# An antibody Fv against Streptococcus starch synthase

The target is starch synthase from Streptococcus.

Target sequence: MKILFVAAEGAPFSKTGGLGDVIGALPKSLVKAGHEVGVVLPYYDMVETKFGDQMEDLFHFEVKVGWRGQYVGVKRTVLNGVTFYFIDNQYYFFRGHVYGDFDDGERFAYFQMAAVELMERVDFIPDVLHVHDYHTAMIPFLVKENTIGFKLITEFGLF

Starting Fv, numbered sequentially along each chain: VH: QVQLQQSGAELMKPGASVKISCKATGYTFTEAGIEWVKQRPGHGLEWIGEISPSSGDAHYNEKFKGKATFTADKSSNTAYMQLSSLTSEDSAVYYCARFDYYGRFAIDYWGQGTSVTVSS VL: DIKMTQSPSSMYASLGERVTITCKASQDIGLLLNWFQQKPGKSPKTLIYRSDKLIDGVPSRFSGSGSGQDYSLTISSLEYEDMGIYYCLQLGREDFTFGSGTKLEIK

The two are predicted to dock like this:
């Protein structure tokens, strides 16, 4: 089964709390259970500092935020059988922290739009899509005992 | 090492059109935007708009809609601005500039400018 | 559109003086402000991005500050080569807007 996580943080790359721990643990457990697993994260400055030399640069594209085109770079690494894709834009993500900027709404709207476009460009159409909602980050997600293989695409309130 | 080389000065008649080129070197053309800026003596700098060489999408300041048209040619790493229906108000120096929407989120490099003179 | 109010429009200063130029935006622009220098007969040159970050190669006597609607460019000790026109540019809201410019002359 193909599973893709889209999250604002994930250990060991980036972590501020429980979401980072879940994204750091659950994907590799699903790989051990025989699934094909990807994770999409922002490319924060802390990730560049610790892991930058392990990254493969894939390609770049553009998404619209208002009238402005915004650069999207794509980096990849594999850790514990999990494929990690990073959305690279230093303006949005080289801020010295994950959350707490005036423009967090725009930062993570950009991230979600880039992640959706990324799925088409890497030809990774998941059977299960887990999306991050900051205010509801611990929303029930599919667990392996009662996992229902289905395509879940949530609409983002990006406007 | 980033350079934006603009085409030479133009002497134009009212009602004509002119096309200014901006050749980019020293970076990947599709990774940054191209801004166009007008400078008339005594009027400072005016932002005309932006083209994304990656997508070809252009956005214009309302004042310049219908006056300016942007294009970009990825094969030659060159951006173009066409000014139509020229009047004496279009006599100015026109700059192209690189917009870094990856790191700085800023105009970071400027072309040398192209003087357009519209005579009666 | 965001209105940028730049002041002063011109000034004279002596070598070694501390010079401050201000830009006020009609709305909060979230630190998205550039400063440019244009020397006579030359194209503009970017000095500062994101309110207070120096472009590589710009002398350390230049600094930027401000947030919200109020921004400043400071030259800590004026040198002869600093003569020219200074512009701010907001990129935080709507279409980009330049300030009207500040002509800096040395007496």
């Amino acid at each position: 089964m193909k599973i893709l996580f889209v999250a604002a943080e994930g250990a060991p790359f980036s972590k501020t709390g429980g979401l980072g721990d879940v994204i750091g643990a659950l994907p590799k457990s699903l790989v051990k259970a025989g699934h094909e697993v990807g994770v999409v994260l922002p490319y924060y400055d802390m990730v560049e500092t610790k892991f930058g030399d392990q990254m493969e640069d894939l390609f770049h594209f553009e998404v619209k935020v208002g009238w402005r085109g915004q650069y999207v770079g794509v980096k990849r690494t594999v850790l514990n059988g999990v494929t990690f894709y990073f959305i690279d834009n230093q303006y949005y993500f080289f801020r010295g922290h994950v959350y707490g900027d005036f423009d967090d709404g725009e930062r993570f709207a950009y991230f979600q739009m880039a992640a959706v476009e990324l799925m088409e460009r890497v030809d990774f159409i998941p059977d299960v899509l887990h999306v991050h909602d900051y205010h509801t980050a611990m929303i029930p997600f599919l667990v392996k005992e009662n996992t229902i293989g289905f395509k879940l695409i949530t609409e983002f309130g990006l406007f | 090492q980033v350079q934006l080389q603009q085409s030479g000065a133009e002497l134009m008649k009212p009602g004509a059109s002119v096309k200014i080129s901006c050749k980019a070197t020293g970076y990947t053309f599709t990774e940054a935007g191209i801004e166009w800026v007008k400078q008339r003596p005594g009027h400072g700098l005016e932002w005309i708009g932006e083209i994304s060489p990656s997508s070809g999408d252009a956005h214009y300041n309302e004042k310049f809609k219908g006056k300016a048209t942007f294009t970009a040619d990825k094969s030659s790493n060159t951006a173009y601005m066409q000014l139509s229906s020229l009047t004496s108000e279009d006599s100015a120096v026109y700059y192209c500039a690189r917009f870094d929407y990856y790191g700085r989120f800023a105009i970071d490099y400027w072309g040398q400018g192209t003087s357009v003179t519209v005579s009666s | 559109d965001i209105k940028m109010t730049q002041s002063p429009s011109s000034m004279y200063a002596s070598l070694g003086e501390r010079v401050t130029i201000t830009c006020k935006a009609s709305q909060d622009i979230g630190l998205l402000l550039n400063w440019f220098q244009q020397k006579p007969g030359k194209s503009p040159k970017t000095l500062i991005y994101r309110s207070d970050k120096l472009i590589d190669g710009v002398p350390s006597r230049f600094s930027g500050s401000g947030s919200g609607q109020d921004y400043s460019l400071t030259i800590s000790s004026l040198e002869y080569e600093d003569m020219g026109i200074y512009y701010c540019l907001q990129l935080g809201r709507e279409d980009f807007t330049f300030g009207s410019g500040t002509k800096l002359e040395i007496k």

All structures and binding outcomes here are computational predictions, and none has been tested by experiment.

## Around the target's W67 and Y71

The first variant, L to T at position 91 and F to W at position 96 of VL, is worth a look because it is predicted to impair binding. In the starting design, VL L91 grazes the target's R68 and VL F96 rests against the target's W67. The variant yields no reliable pose. A larger ring may crowd W67, or a polar threonine may suit its surroundings poorly, but the two effects cannot be separated. The starting design remains the running best.

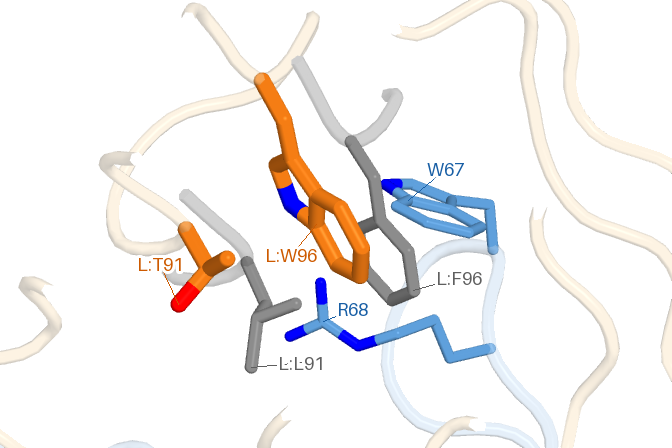
VL F to W at position 96 and L to T at position 91, with old side chains gray, new ones orange, and the target's W67 and R68 blue. In every panel, a dashed line is a polar contact in that particular model; the discussion ignores those that don't recur across predictions.

Judged against the running best, the variant with Y to F at VH position 101 and G to S at VL position 92 has a looser predicted hold. VH Y101 hydrogen-bonds to the target's N89 through its backbone, which phenylalanine could also do, and VL G92 has no lasting contact. With no dependable pose for the variant, the contacts leave the loss unexplained. Both mutations are dropped.

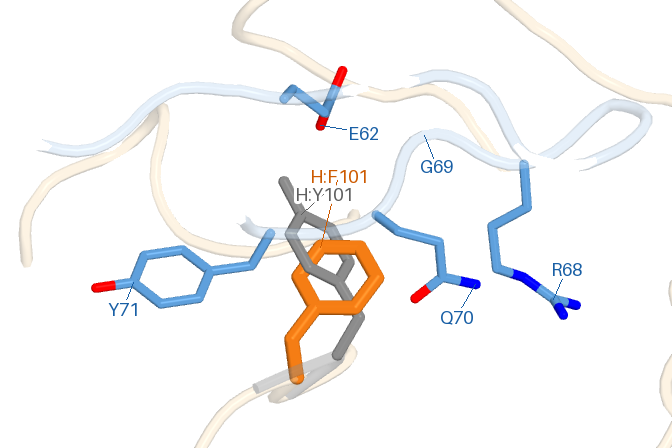
VH Y to F at position 101, with the target's E62, R68 and Y71 among the residues shown.

The pairing of E to K at VH position 31 and D to S at VL position 28 appears beneficial to predicted binding. VH K31 lies against the target's H60 and Y71, just as the glutamate does, and VL position 28 has no steady contact in either form. Both mutations remove negative charge, which might help near the target's acidic E62, though the contacts show no cause. This variant becomes the running best.

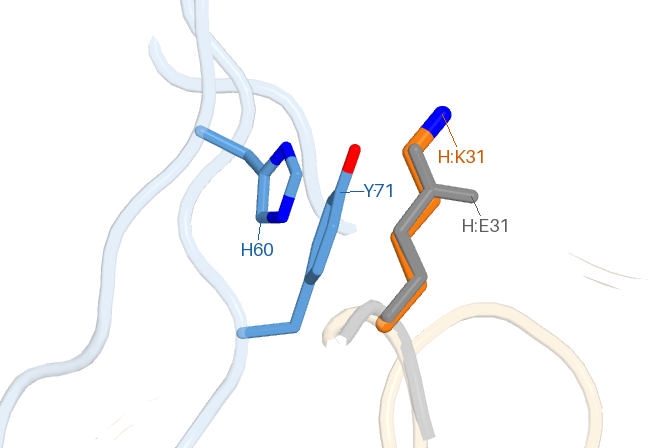
VH E to K at position 31, beside the target's H60 and Y71.

With F to L at VH position 99 and E to P at VL position 94 applied, binding is predicted to be enhanced. VH L99 only skims the target's R68, which the phenylalanine leans on. At VL position 94, a backbone hydrogen bond to the target's W67 gives way to packing, as suits a nonpolar proline beside an aromatic ring.

The pose also shifts. VH E50, S52 and S55 gain interactions with W67, while VH W47 leaves it and VH T30 loses its hydrogen bond to the target's H60. The benefit may lie in this overall reseating, and both mutations carry forward.

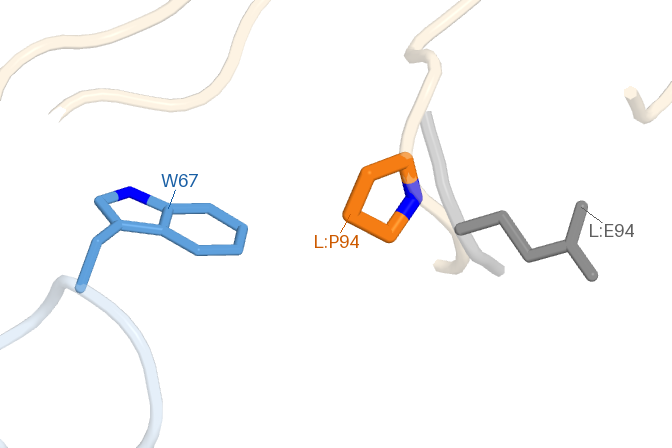
VL E to P at position 94 near the target's W67, with the old binder overlaid on the new pose.

Next come A to G at VH position 32 and L to V at VL position 91: a probable improvement in modelled binding. VH position 32 has no steady contact before or after, and VL position 91 merely brushes the target's Y91 either way. Elsewhere, VH Y101 leaves the target's R68 to pack against its E62 and Y71, and VH G103 gains a backbone-to-backbone hydrogen bond with its Y91. The smaller side chains may give CDR-H3 room to settle. Both are kept.

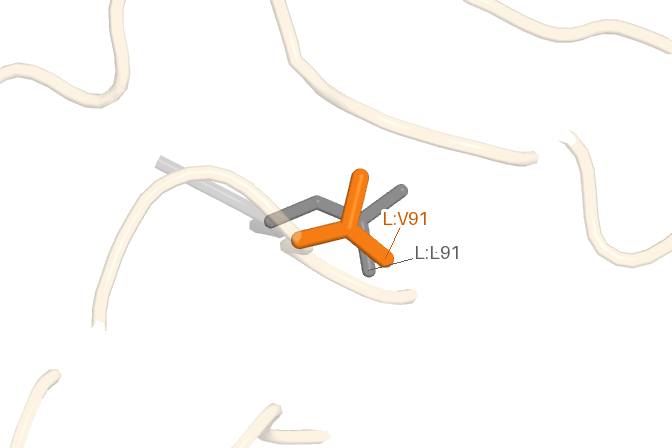
VL L to V at position 91, with no target residue near enough to show.

## The flanking loops and CDR-H3

With S to D at VH position 55 and L to W at VL position 31, predicted binding weakens sharply. In the running best, VH S55 lightly touches the target's K64 and W67, and VL L31 sits against the target's R95. The variant has no trustworthy pose. Tryptophan may be too bulky, or the aspartate may add unwelcome charge near the acidic VH D57. Neither is retained.

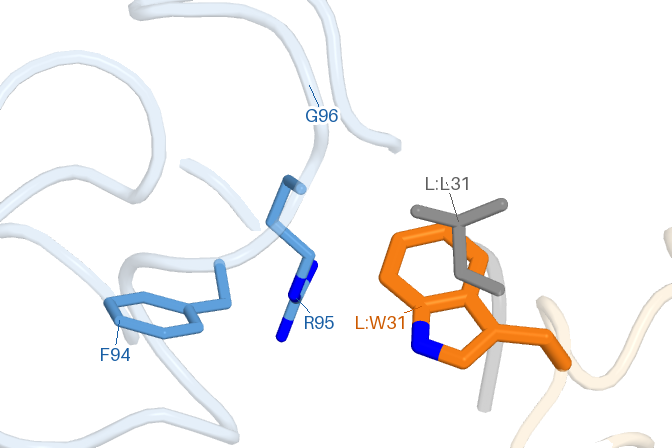
VL L to W at position 31, beside the target's F94, R95 and G96.

Y to A at VH position 101 is worth a look, because it hardly moves predicted binding. The tyrosine hydrogen-bonds to the target's E62 and packs against both E62 and Y71, whereas alanine only just reaches Y71. However, neighboring VH Y102 takes over the interactions with E62, which plausibly compensates. This tolerance also cautions against blaming the earlier phenylalanine variant on a missing hydroxyl. The running best keeps Y101.

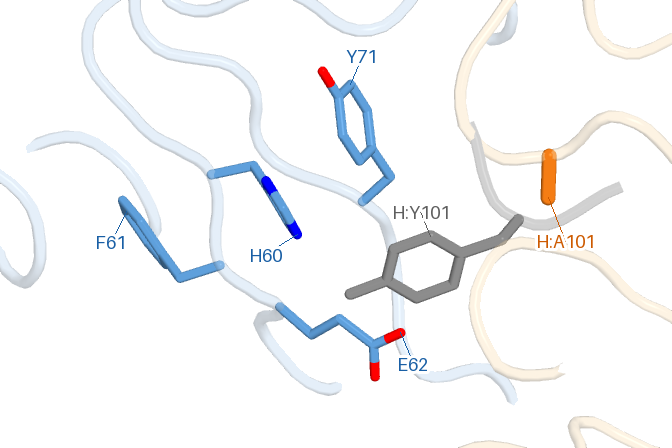
VH Y to A at position 101, near the target's H60, E62 and Y71.

Judged against the running best, the variant with T to S at position 30 and F to L at position 105 of VH has a much looser predicted hold. VH F105 lies against the target's R68, Q70 and Y91, while leucine manages only a glancing contact with its Q90. VH S30 gains a faint touch on the target's E62, where threonine has no steady contact. Losing a flat ring suited to arginine and tyrosine neighbors is the likelier cause, though it is not tested alone. The pair is discarded.

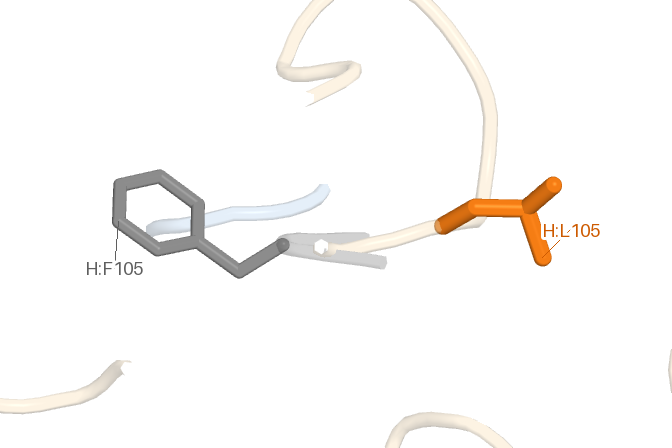
VH F to L at position 105, with the old binder overlaid on the new pose and no target residue in range.

Combining L to Y at position 31 and I to L at position 55 of VL appears detrimental to predicted binding. VL Y31 meets the target's R95 as leucine does, and VL position 55 makes no steady contact. VL R50 trades packing on the target's Q90 for a hydrogen bond to the backbone of its F94. Both aromatic replacements at VL position 31 accompany losses, hinting that bulk is unwelcome, but each has a companion mutation. The running best stands.

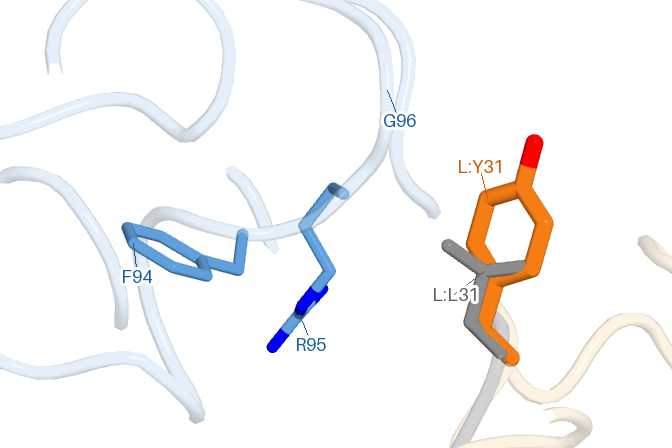
VL L to Y at position 31, next to the target's F94, R95 and G96.

With E to D at position 50 and F to T at position 105 of VH applied, predicted binding is greatly reduced, and no convincing pose emerges. Both original residues engage the target's R68: VH E50 forms a salt bridge and VH F105 packs against it. Aspartate keeps the charge but may fall short, while threonine offers little of the ring's surface. Either could be responsible, and neither goes forward.

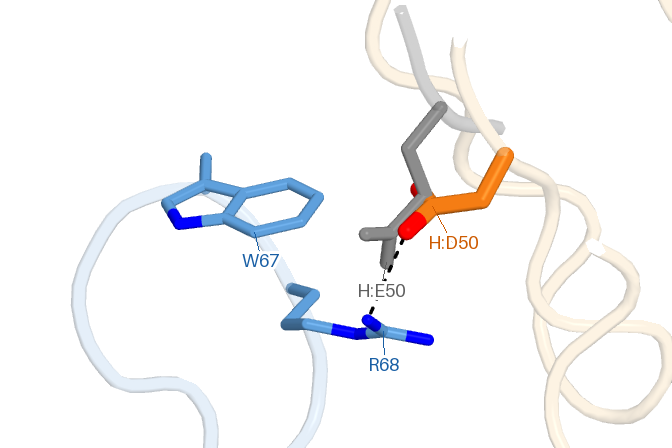
VH E to D at position 50, near the target's W67 and R68.

For A to Y at VH position 106, the prediction is a probable improvement. Neither residue makes a steady contact with the target, so the contacts do not explain the gain. The tyrosine might brace CDR-H3 from within the Fv, but that is conjecture. It joins the running best.

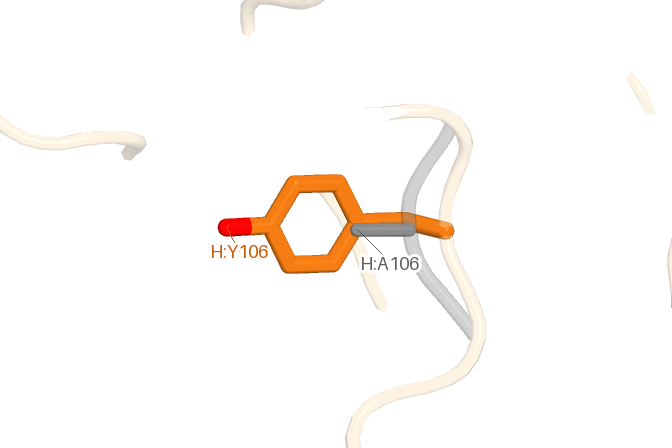
VH A to Y at position 106, with no target residue close enough to appear.

## The target's Y91 and its W67–R68 segment

With L to A at VL position 32, predicted binding improves. Leucine packs against the target's Y91, and alanine scarcely reaches it. Meanwhile, VH W47 and E50 gain packing on the target's W67 and VH Y101 on its H60, although E50 gives up its hydrogen bond to W67 and its packing on the target's R68. Trimming this side chain may let the whole Fv seat better, so a residue that touches the target is not necessarily helping. The alanine is kept.

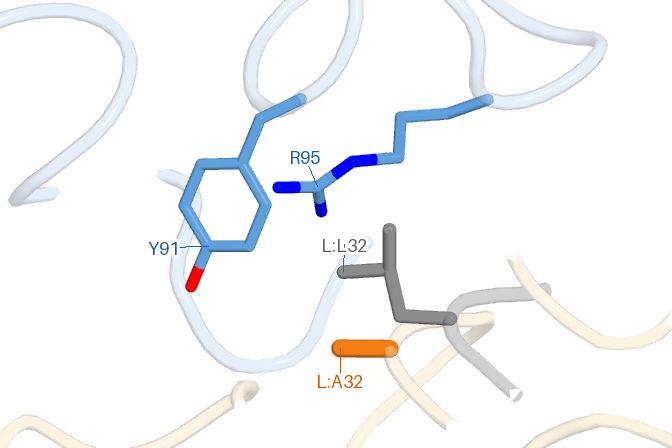
VL L to A at position 32, beside the target's Y91 and R95.

P to K at VL position 94 is worth a look, because it leaves predicted binding about where it is. Lysine preserves the packing on the target's W67, presumably through its long hydrocarbon stem, but loses the backbone hydrogen bond to its R68. VH E50 regains a hydrogen bond to W67 and packing on R68, which may offset that loss. Proline stays.

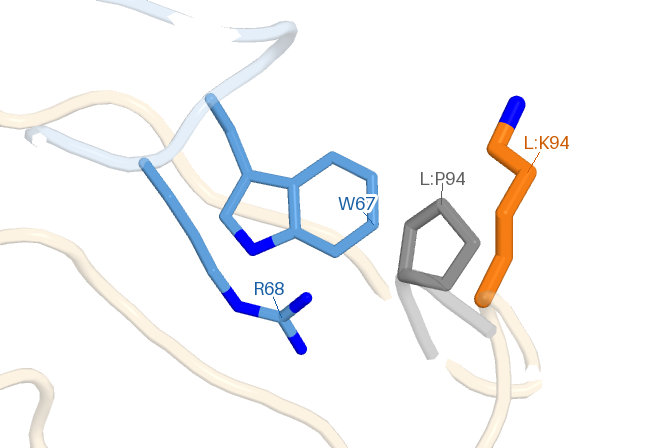
VL P to K at position 94, by the target's W67 and R68.

Judged against the running best, the variant with P to G at VL position 94 has a predicted hold that is neither firmer nor looser. Glycine makes the opposite trade, keeping the backbone hydrogen bond to the target's R68 and giving up the packing on its W67. Proline's ring thus seems dispensable, and the earlier gain may owe more to removing glutamate or to the accompanying VH mutation. The running best is unchanged.

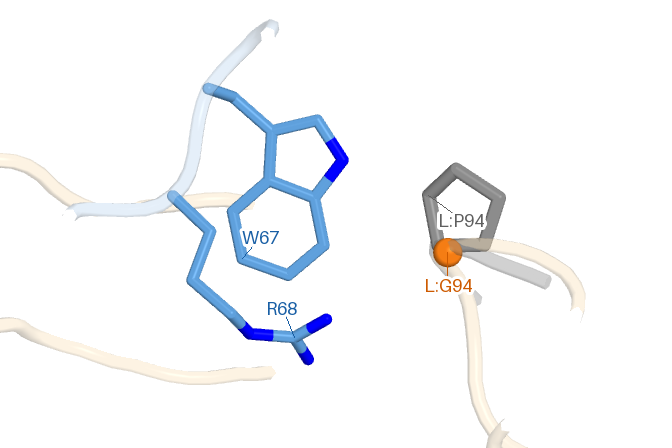
VL P to G at position 94, by the target's W67 and R68.

## Around the target's K64 and F102

D to N at VH position 57 appears detrimental to predicted binding. The aspartate forms a salt bridge with the target's K64, while asparagine makes only slight contact. Because the two are nearly the same size and nothing else is mutated, the negative charge is very likely what matters. Aspartate is retained.

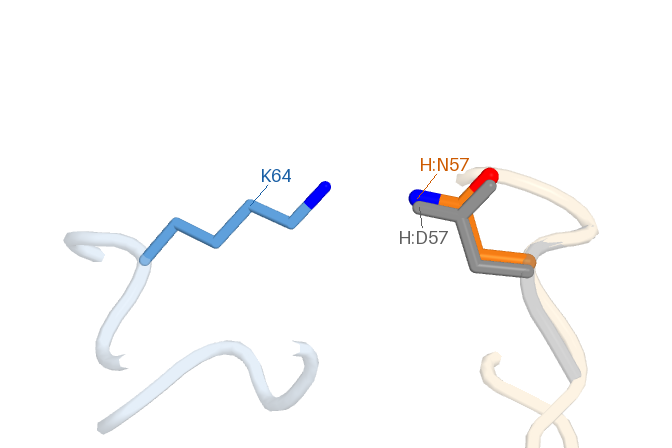
VH D to N at position 57, facing the target's K64.

With S to N at position 28 and R to Y at position 93 of VL applied, predicted binding is roughly maintained. Both positions now pack against the target's F102 in the running best, and both replacements do the same. This contact seems to accept varied chemistry. Neither mutation is adopted.

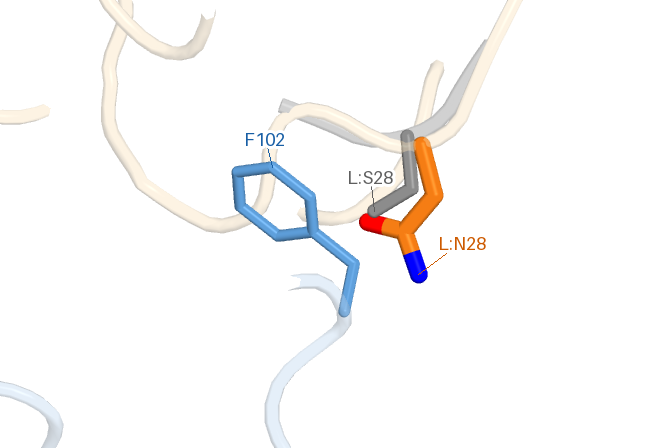
VL S to N at position 28, beside the target's F102.

For D to Q at VH position 57 with D to S at VL position 95, the prediction is a probable, and large, impairment. Glutamine cannot form the salt bridge that VH D57 makes with the target's K64. VL D95 only grazes the target's W67, though it could help shape its loop. The variant has no credible pose. The loss agrees with the asparagine result, but its greater size cannot be assigned to either mutation. Both are left out.

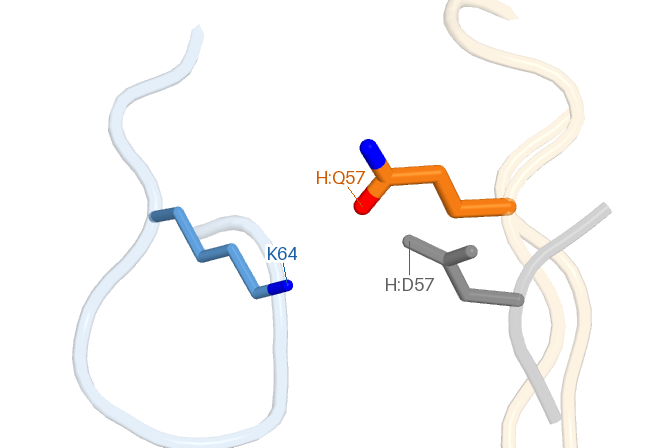
VH D to Q at position 57, near the target's K64.

## What the target wants from a binder

The best design overall is the variant that introduces VL A32. It carries K31, G32, L99 and Y106 in VH, and S28, A32, V91 and P94 in VL. Its interface is modelled with confidence, and its predicted binding is far better than that of the start.

Final Fv: VH: QVQLQQSGAELMKPGASVKISCKATGYTFTKGGIEWVKQRPGHGLEWIGEISPSSGDAHYNEKFKGKATFTADKSSNTAYMQLSSLTSEDSAVYYCARLDYYGRFYIDYWGQGTSVTVSS VL: DIKMTQSPSSMYASLGERVTITCKASQSIGLALNWFQQKPGKSPKTLIYRSDKLIDGVPSRFSGSGSGQDYSLTISSLEYEDMGIYYCLQVGRPDFTFGSGTKLEIK

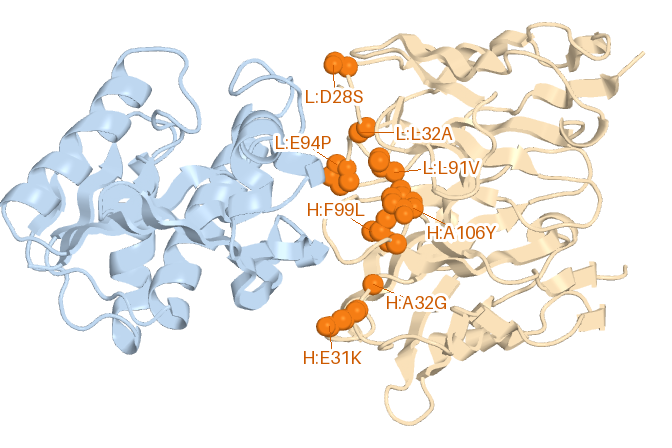
The final complex, with the target pale blue, the binder pale orange, and side chains that differ from the start as orange spheres.

The predictions favor acidic partners for the target's basic residues: VH D57 for K64 and, on less direct evidence, VH E50 for R68. They also favor aromatic packing, with VH W47 and H59 against the target's W67, VH F105 against its R68 and Y91, and VH Y101 and Y102 against its Y71. Backbone hydrogen bonds from VH G103 and VL V91 engage the target's Y91.

Small side chains are favored near that tyrosine, most clearly alanine at VL position 32, as is tyrosine at VH position 106, away from direct contact. VL position 94 accepts proline, lysine or glycine, VH position 101 tolerates alanine, and the residues facing the target's F102 allow some variety.

The clearest thing to avoid is neutralizing VH D57. Based only on paired mutations, the predictions also discourage shrinking VH F105, shortening VH E50, and placing larger aromatic rings at VL positions 31 and 96.